# Fitting a nanobody to an archaeal Lrp/AsnC regulator

How can a few protein loops complement a surface where charged side chains, aromatic rings and exposed backbone lie side by side? Each polar group that gives up water needs a new partner, and each nonpolar group needs a suitable fit. This site, on an archaeal transcriptional regulator of the Lrp/AsnC family, poses that problem across a helix, several strands and their connecting loops.

Target sequence, possibly a single domain: MITCYVLINVESKHEEQVFKELYALKEVEGIQEVFGQYDIIIKTSAENITTLRKQVIEKIRGVRGVLHSTTLITAEGGR

Starting nanobody (VHH): QVKLEESGGGLVQAGGSLRLSCAASERAFRTNPMAWFRQAPGAEREFVAVIMAKTKVTYYADSVKGRFTISRDNAKVTVYLQMNNLKREDTAVYFCAVILFVPPEIRAEDADYWGQGTQVTVSS

Predicted structure:
């Protein structure tokens, strides 16, 4: 299981609609609004990177008004 | 530290209204979702309403939709719960809370900080 955080930029005037659509996704384990360079952070998990890309990132980027997303994958404990 | 102080509870007749307030520390209020929960005697603490910090998007438990309104005032660092058309089933201790990451189904264990609670009693 890979835990990741998705940092999202939202198109102006779409903030409320994007938030609501993202919050409704089954893959969202937690959502938070942020101030600054990004607008929304989503916490999610997937079994592997392929599943993450196909089943989570594509759904997030498919929401109308999502301009960009950057995915931060938690490093699995090496040290 | 995060501090949350509820006020505005009391005794009210069924069909009446009350407005609860929660004074919060600026850090807790400014950037985080704020929520109300309630606990009836002998019951588990249950979610009532949440309001987001930036968009002000709100969500409500089905049992209170259309009767309760959550709002926030950044200038006063206060979150409110306007309760209209109160029913006996609304009798509970009401708690203000902060939730750092909002899950799709909001439960008491999802809240990160709690107030002390204020009693609301609906008679007749």
């Amino acid at each position: 299981m890979i835990t990741c955080y998705v940092l999202i930029n939202v198109e102006s005037k779409h903030e409320e609609q994007v938030f609501k659509e993202l919050y409704a996704l089954k893959e969202v384990e937690g959502i938070q609004e942020v101030f600054g360079q990004y607008d929304i952070i989503i916490k999610t998990s997937a079994e592997n990177i392929t599943t993450l890309r196909k089943q989570v990132i594509e759904k997030i980027r498919g929401v109308r008004g999502v301009l960009h997303s950057t995915t931060l994958i938690t490093a699995e404990g090496g040290r | 530290q995060v501090k949350l102080e509820e006020s505005g509870g009391g005794l009210v007749q069924a069909g009446g209204s009350l407005r609860l307030s929660c004074a919060a520390s600026e850090r807790a209020f400014r950037t985080n979702p704020m929520a109300w929960f309630r606990q009836a005697p002998g019951a588990e603490r249950e979610f009532v309403a949440v309001i987001m910090a930036k968009t002000k998007v709100t969500y409500y438990a089905d049992s209170v939709k259309g009767r309760f309104t959550i709002s926030r005032d950044n200038a006063k660092v206060t979150v409110y719960l306007q309760m209209n058309n109160l029913k006996r089933e609304d009798t509970a201790v009401y708690f203000c809370a902060v939730i750092l990451f909002v899950p799709p189904e909001i439960r008491a264990e999802d809240a990160d900080y709690w107030g002390q609670g204020t009693q609301v009693t609906v008679s007749s």

All structures and binding outcomes here come from computation, and none has been measured. Residues are numbered sequentially along each chain, not by an antibody scheme. Each step makes a substitution in the running best, initially the starting nanobody, and is judged against it.

## 1. What does Y59F do in CDR2?

Y59F is predicted to be deleterious. The binder's tyrosine rests against Y23 on the target helix. Phenylalanine keeps that contact and adds target F19, while binder L100 gains a backbone hydrogen bond to target Q32. These gains do not explain the setback, and the tyrosine stays.

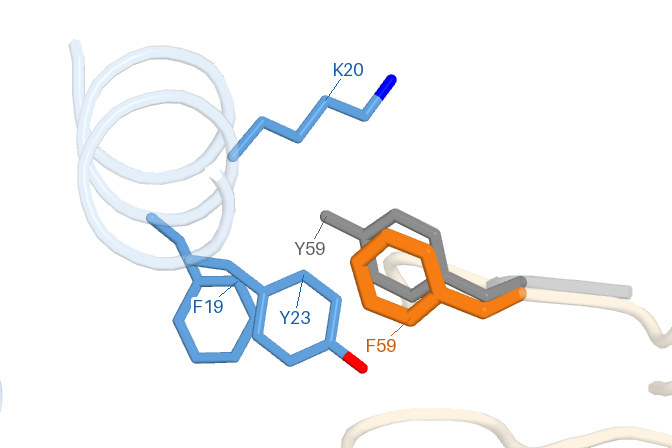
Y59F beside target F19, K20 and Y23, with the old side chain in gray, the new one in orange and target residues in blue. The close-ups each come from a single predicted structure, whose polar contacts are dashed; the discussion ignores those that don't recur across predictions.

## 2. How does T55I fare in CDR2?

The modelled interaction gets weaker with T55I. Threonine touches target E15 and E33 and hydrogen-bonds to E33 through both backbone and side chain. Isoleucine keeps the backbone bond but cannot make the other, and it trades E15 for target F19, which binder V57 stops touching. The L100 bond to target Q32 appears again. Losing a hydroxyl beside a carboxylate is the likely cost.

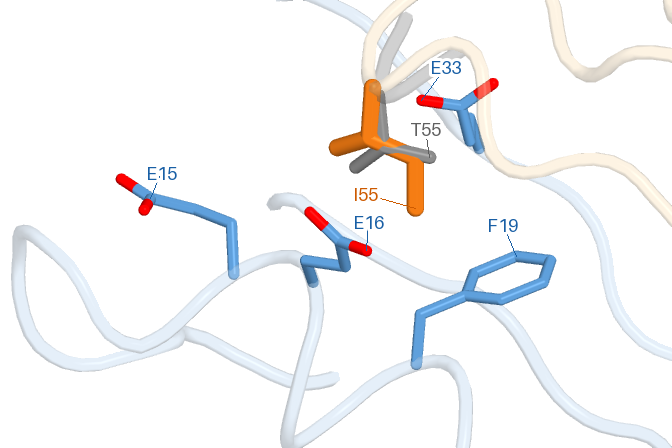
T55I with target E15, E16, F19 and E33.

## 3. What happens with T55R?

T55R is expected to reduce affinity sharply. A positive charge might seem suited to the target's glutamates, but no reliable bound arrangement emerges, so there are no new contacts to interpret. Together with isoleucine, this suggests that the position suits threonine's small size and hydroxyl.

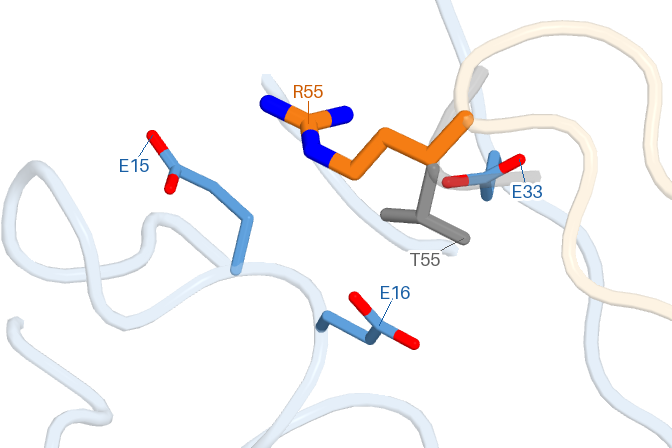
T55R near target E15, E16 and E33.

## 4. What is the effect of Y59L?

Y59L comes out behind in the prediction. Leucine still meets target Y23, and binder L100 again bonds to target Q32. Both replacements at position 59 lack tyrosine's hydroxyl, so that group may matter, although no hydrogen bond from it to the target is seen.

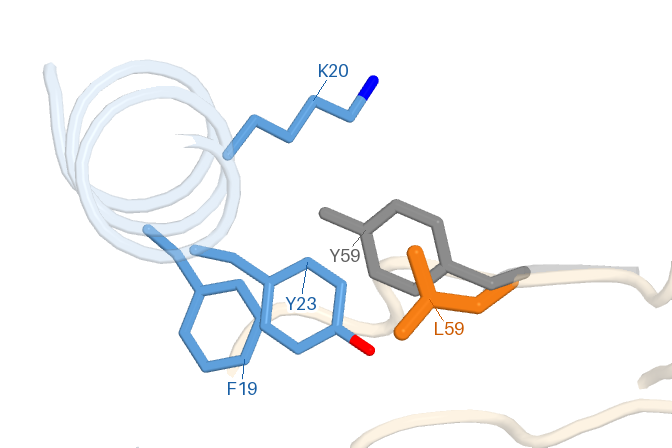
Y59L alongside target F19, K20 and Y23.

## 5. How does P104S affect CDR3?

P104S is predicted to be neutral. Proline lies against target E29, whereas serine makes a backbone hydrogen bond to target Y23. Elsewhere, binder L100 bonds to target Q32 and binder F101 reaches target I42. The gains may merely offset the lost contact and proline's rigidity. The starting design remains the running best.

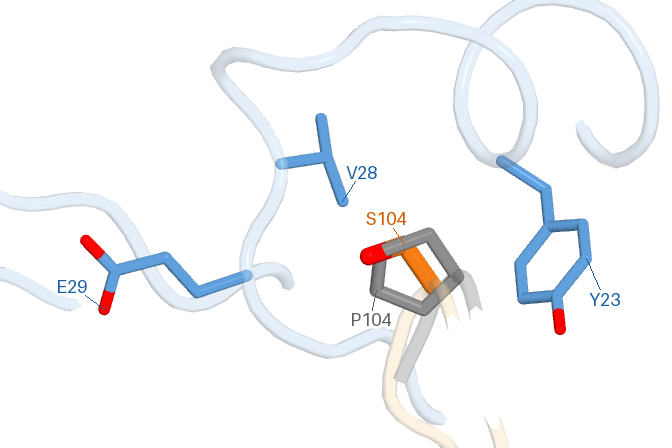
P104S with target Y23, V28 and E29.

## 6. What follows from L100K in CDR3?

L100K is predicted to boost binding. Leucine and lysine alike only graze target I31 and Q32, so direct contacts do not explain the gain. Lysine may be more comfortable in water at the interface's edge, or may complement the nearby acidic surface from a distance. L100K joins the running best.

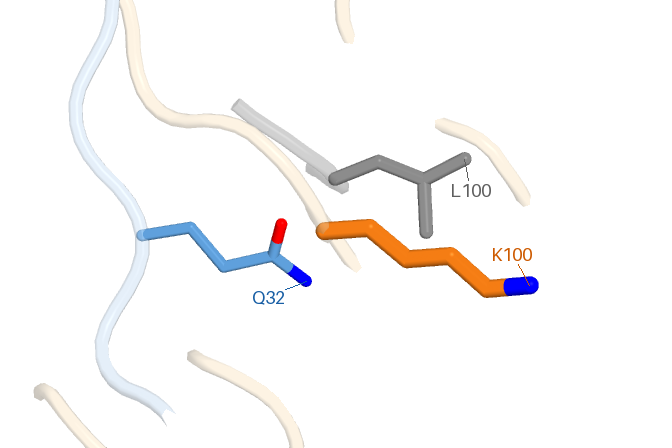
L100K near target Q32.

## 7. What does K54N do in CDR2?

K54N is predicted to diminish binding. The binder's lysine lies along target E33 and F35, hydrogen-bonds to the backbone of V34 and forms a salt bridge with D39. Asparagine keeps the E33 and F35 contacts, including a backbone bond to E33, but loses both V34 and D39. It is probably too short, and it carries no charge.

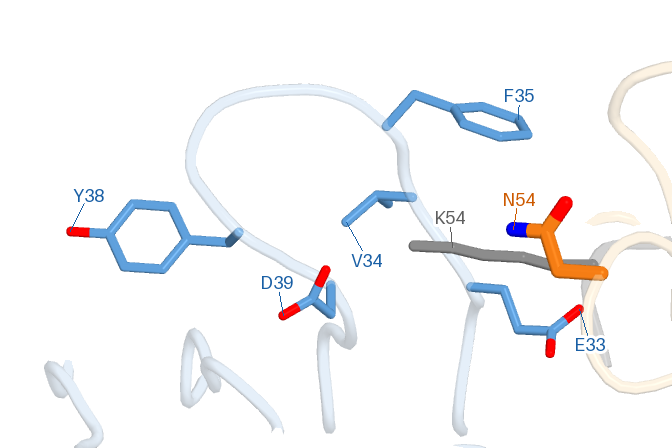
K54N among target E33, V34, F35, Y38 and D39.

## 8. How does F101L fare in CDR3?

The prediction is essentially unchanged by F101L. Phenylalanine spreads over the target's strands, touching Y5, G30, I31, Q32, I41 and K43. Leucine retains only G30, I31 and K43, which suggests that the ring's wider coverage is dispensable. With no clear gain, the substitution is set aside.

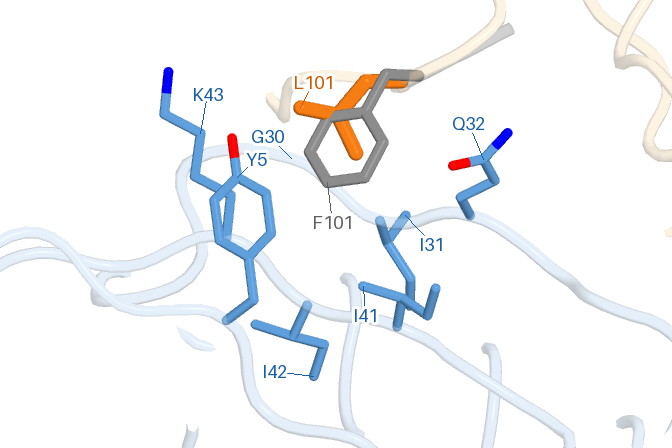
F101L against target Y5, G30, I31, Q32, I41, I42 and K43.

## 9. What happens with F101M?

F101M is expected to enhance affinity. Methionine keeps target Y5, G30, I31 and Q32 while giving up I41 and K43. Its flexible, unbranched chain may settle against the strands more easily than either a rigid ring or a branched leucine. The running best now carries L100K + F101M.

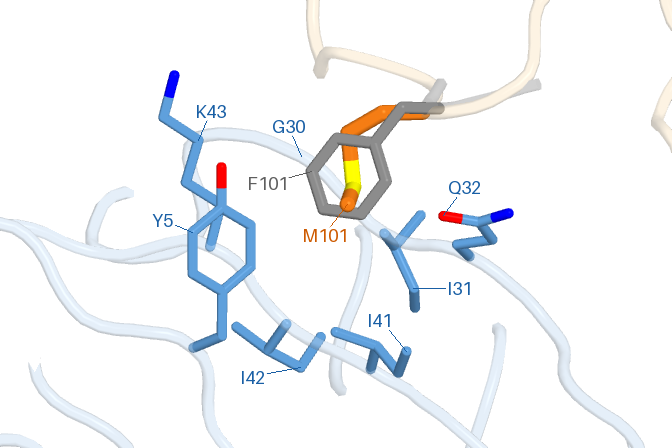
F101M with target Y5, G30, I31, Q32, I41, I42 and K43.

## 10. What is the effect of K54Q?

K54Q is predicted to be deleterious. Glutamine, longer than asparagine, preserves lysine's contacts with target E33 and F35 and even the hydrogen bond to the V34 backbone. Only the salt bridge to target D39 disappears. Since both neutral amides fall short, the positive charge is probably what matters, and lysine stays.

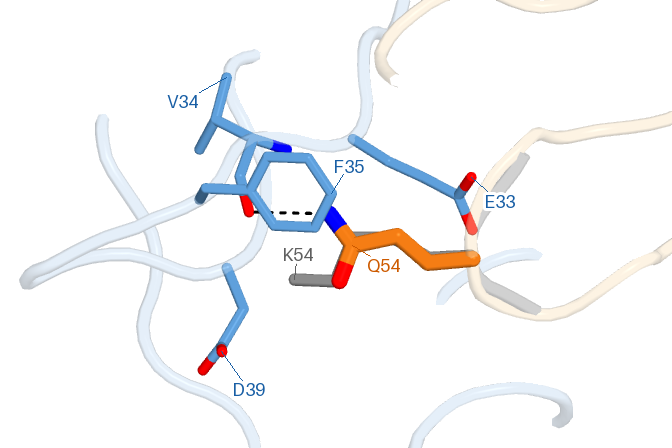
K54Q beside target E33, V34, F35 and D39.

## 11. How does A53G affect CDR2?

A53G is predicted to be neutral. The hydrogen bond to target E33 comes from the binder's backbone, so glycine makes it just as alanine does, although neighboring M52 loses touch with E33. The methyl group appears to contribute little, and the running best is unchanged.

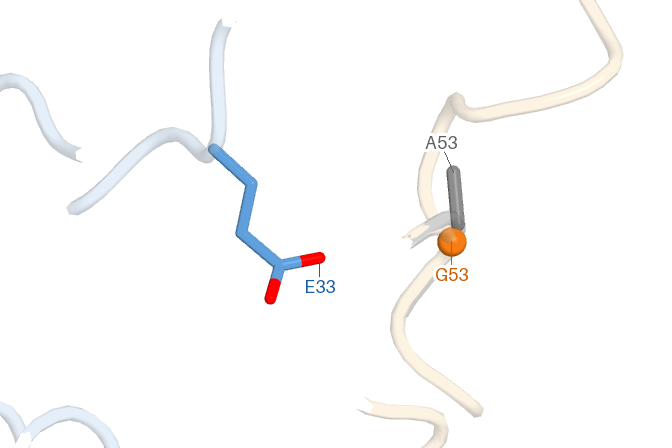
A53G next to target E33.

## 12. What does V57W do in CDR2?

V57W comes out far behind in the prediction. Valine sits against E16, F19 and K20 on the target helix, and tryptophan extends that footprint to Y23. Around target Q32, binder P33 gains a contact and K100 a backbone hydrogen bond, while M101 loses its contact. The bulky ring may shift how the whole nanobody sits, so valine is kept.

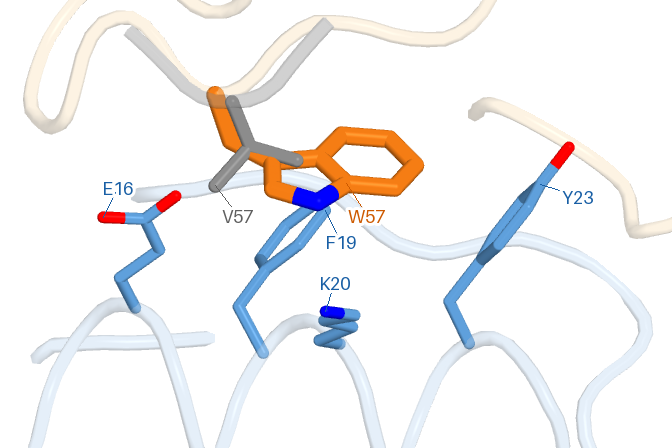
V57W facing target E16, F19, K20 and Y23.

## 13. How does M52K fare in CDR2?

With M52K, the modelled interaction gets much weaker. Methionine spans target F19 and E33, whereas the lysine variant yields no trustworthy complex to inspect. One possibility is that burying a charge beside the F19 ring costs more than E33 can repay. Methionine remains.

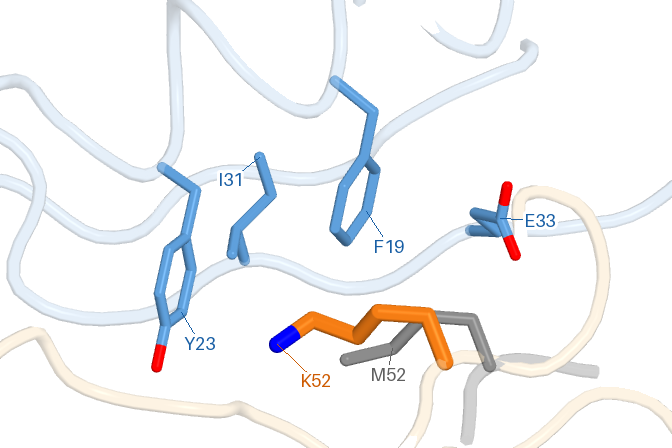
M52K near target F19, Y23, I31 and E33.

## 14. What follows from P103L in CDR3?

P103L is expected to reduce affinity. The backbone hydrogen bond to target Y23 survives, but binder M101 loses contact with target Q32. Proline restricts the backbone and may hold CDR3 in a shape that positions its neighbors, so it stays.

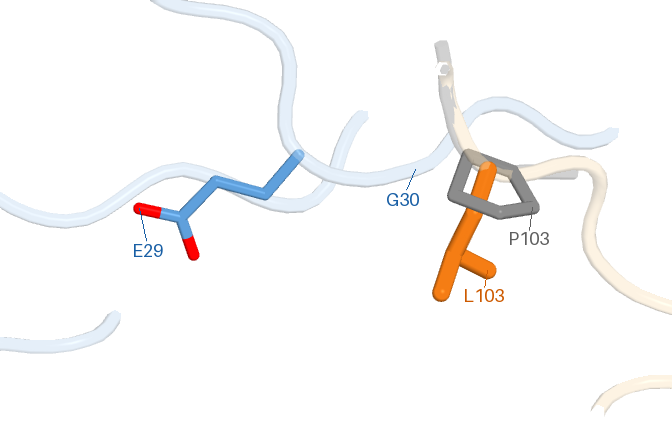
P103L with target E29 and G30.

## 15. What does Y59F do alongside L100K + F101M?

Here Y59F is predicted to diminish binding greatly. As in step 1, phenylalanine touches target F19 as well as Y23, and binder residue 100, now lysine, gains a backbone bond to target Q32. The contacts again leave the loss unexplained, but tyrosine is preferred in both backgrounds and is retained.

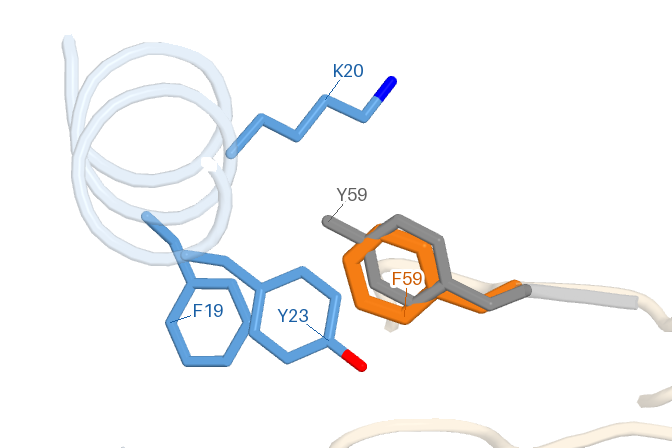
Y59F beside target F19, K20 and Y23.

## 16. What is the effect of P33A in CDR1?

P33A is predicted to be beneficial. Neither proline nor alanine at this binder position makes a persistent contact with the target, so the effect is presumably indirect. Alanine may let CDR1 relax or support the neighboring loops differently. The running best becomes P33A + L100K + F101M.

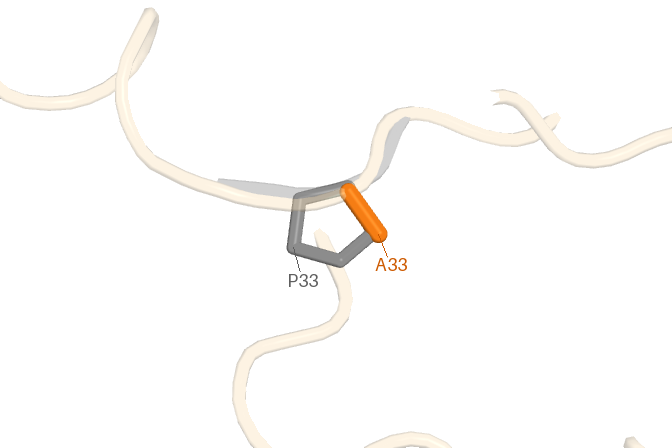
P33A, with no target residue close enough to be drawn.

## 17. What happens with P104K in CDR3?

P104K leaves predicted binding about where it was. Lysine keeps proline's contact with target E29, touches Y23 and hydrogen-bonds to the backbone of Y23, A24 and L25. Such bonds may do little more than replace those made with water, while immobilizing a flexible side chain. Like serine, lysine offers no clear advantage and is not adopted.

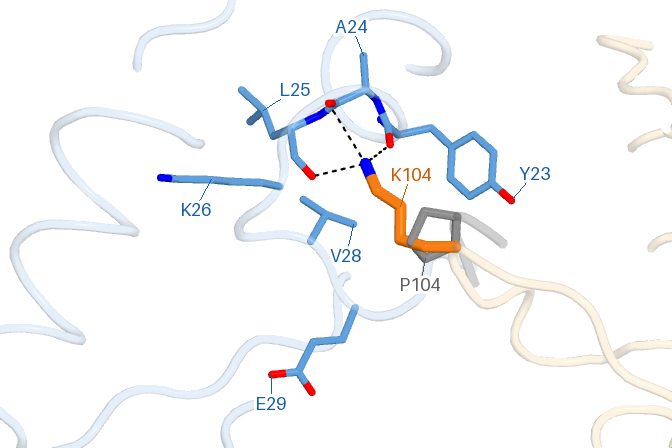
P104K with target Y23, A24, L25, K26, V28 and E29.

## The resulting design and what this target wants

The best design overall carries P33A + L100K + F101M. It comes out far ahead of the start in the prediction, with a confidently modelled interface.

Final sequence: QVKLEESGGGLVQAGGSLRLSCAASERAFRTNAMAWFRQAPGAEREFVAVIMAKTKVTYYADSVKGRFTISRDNAKVTVYLQMNNLKREDTAVYFCAVIKMVPPEIRAEDADYWGQGTQVTVSS

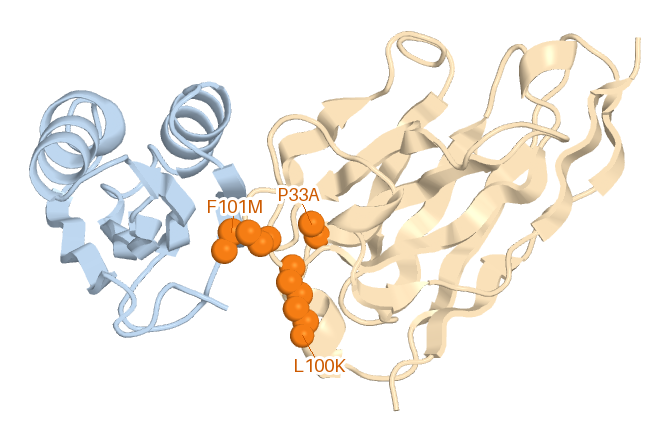
The final complex, with the target in pale blue, the binder in pale orange and side chains that differ from the start as orange spheres.

In CDR2, the predictions favor side chains matched closely to the target's acidic groups and helix. Binder K54 supplies a positive charge for target D39, T55 offers a small hydroxyl-bearing side chain to E33, and the backbone of residues 53 to 55 also bonds to E33. Along the helix, the preferred set is nonpolar M52 against target F19, compact V57 against E16, F19 and K20, and Y59 against Y23.

In CDR3, they favor flexible methionine at 101 over the target's strands, where in the final model it also touches K43, and proline at 103, whose backbone bonds to target Y23. Binder V102, which pairs backbone to backbone with target I31, and CDR1's T31, against target F35, also contribute contacts but are untested. At the margins, lysine at 100 and alanine at 33 are preferred, while 53 and 104 tolerate the alternatives tried.

The predictions argue against neutralizing binder K54, removing the hydroxyl at 55 or 59, putting tryptophan at 57 or leucine at 103, and placing a positive charge at 52 or 55 simply because glutamates are near. Extra contacts alone are a poor guide to modelled affinity on this surface.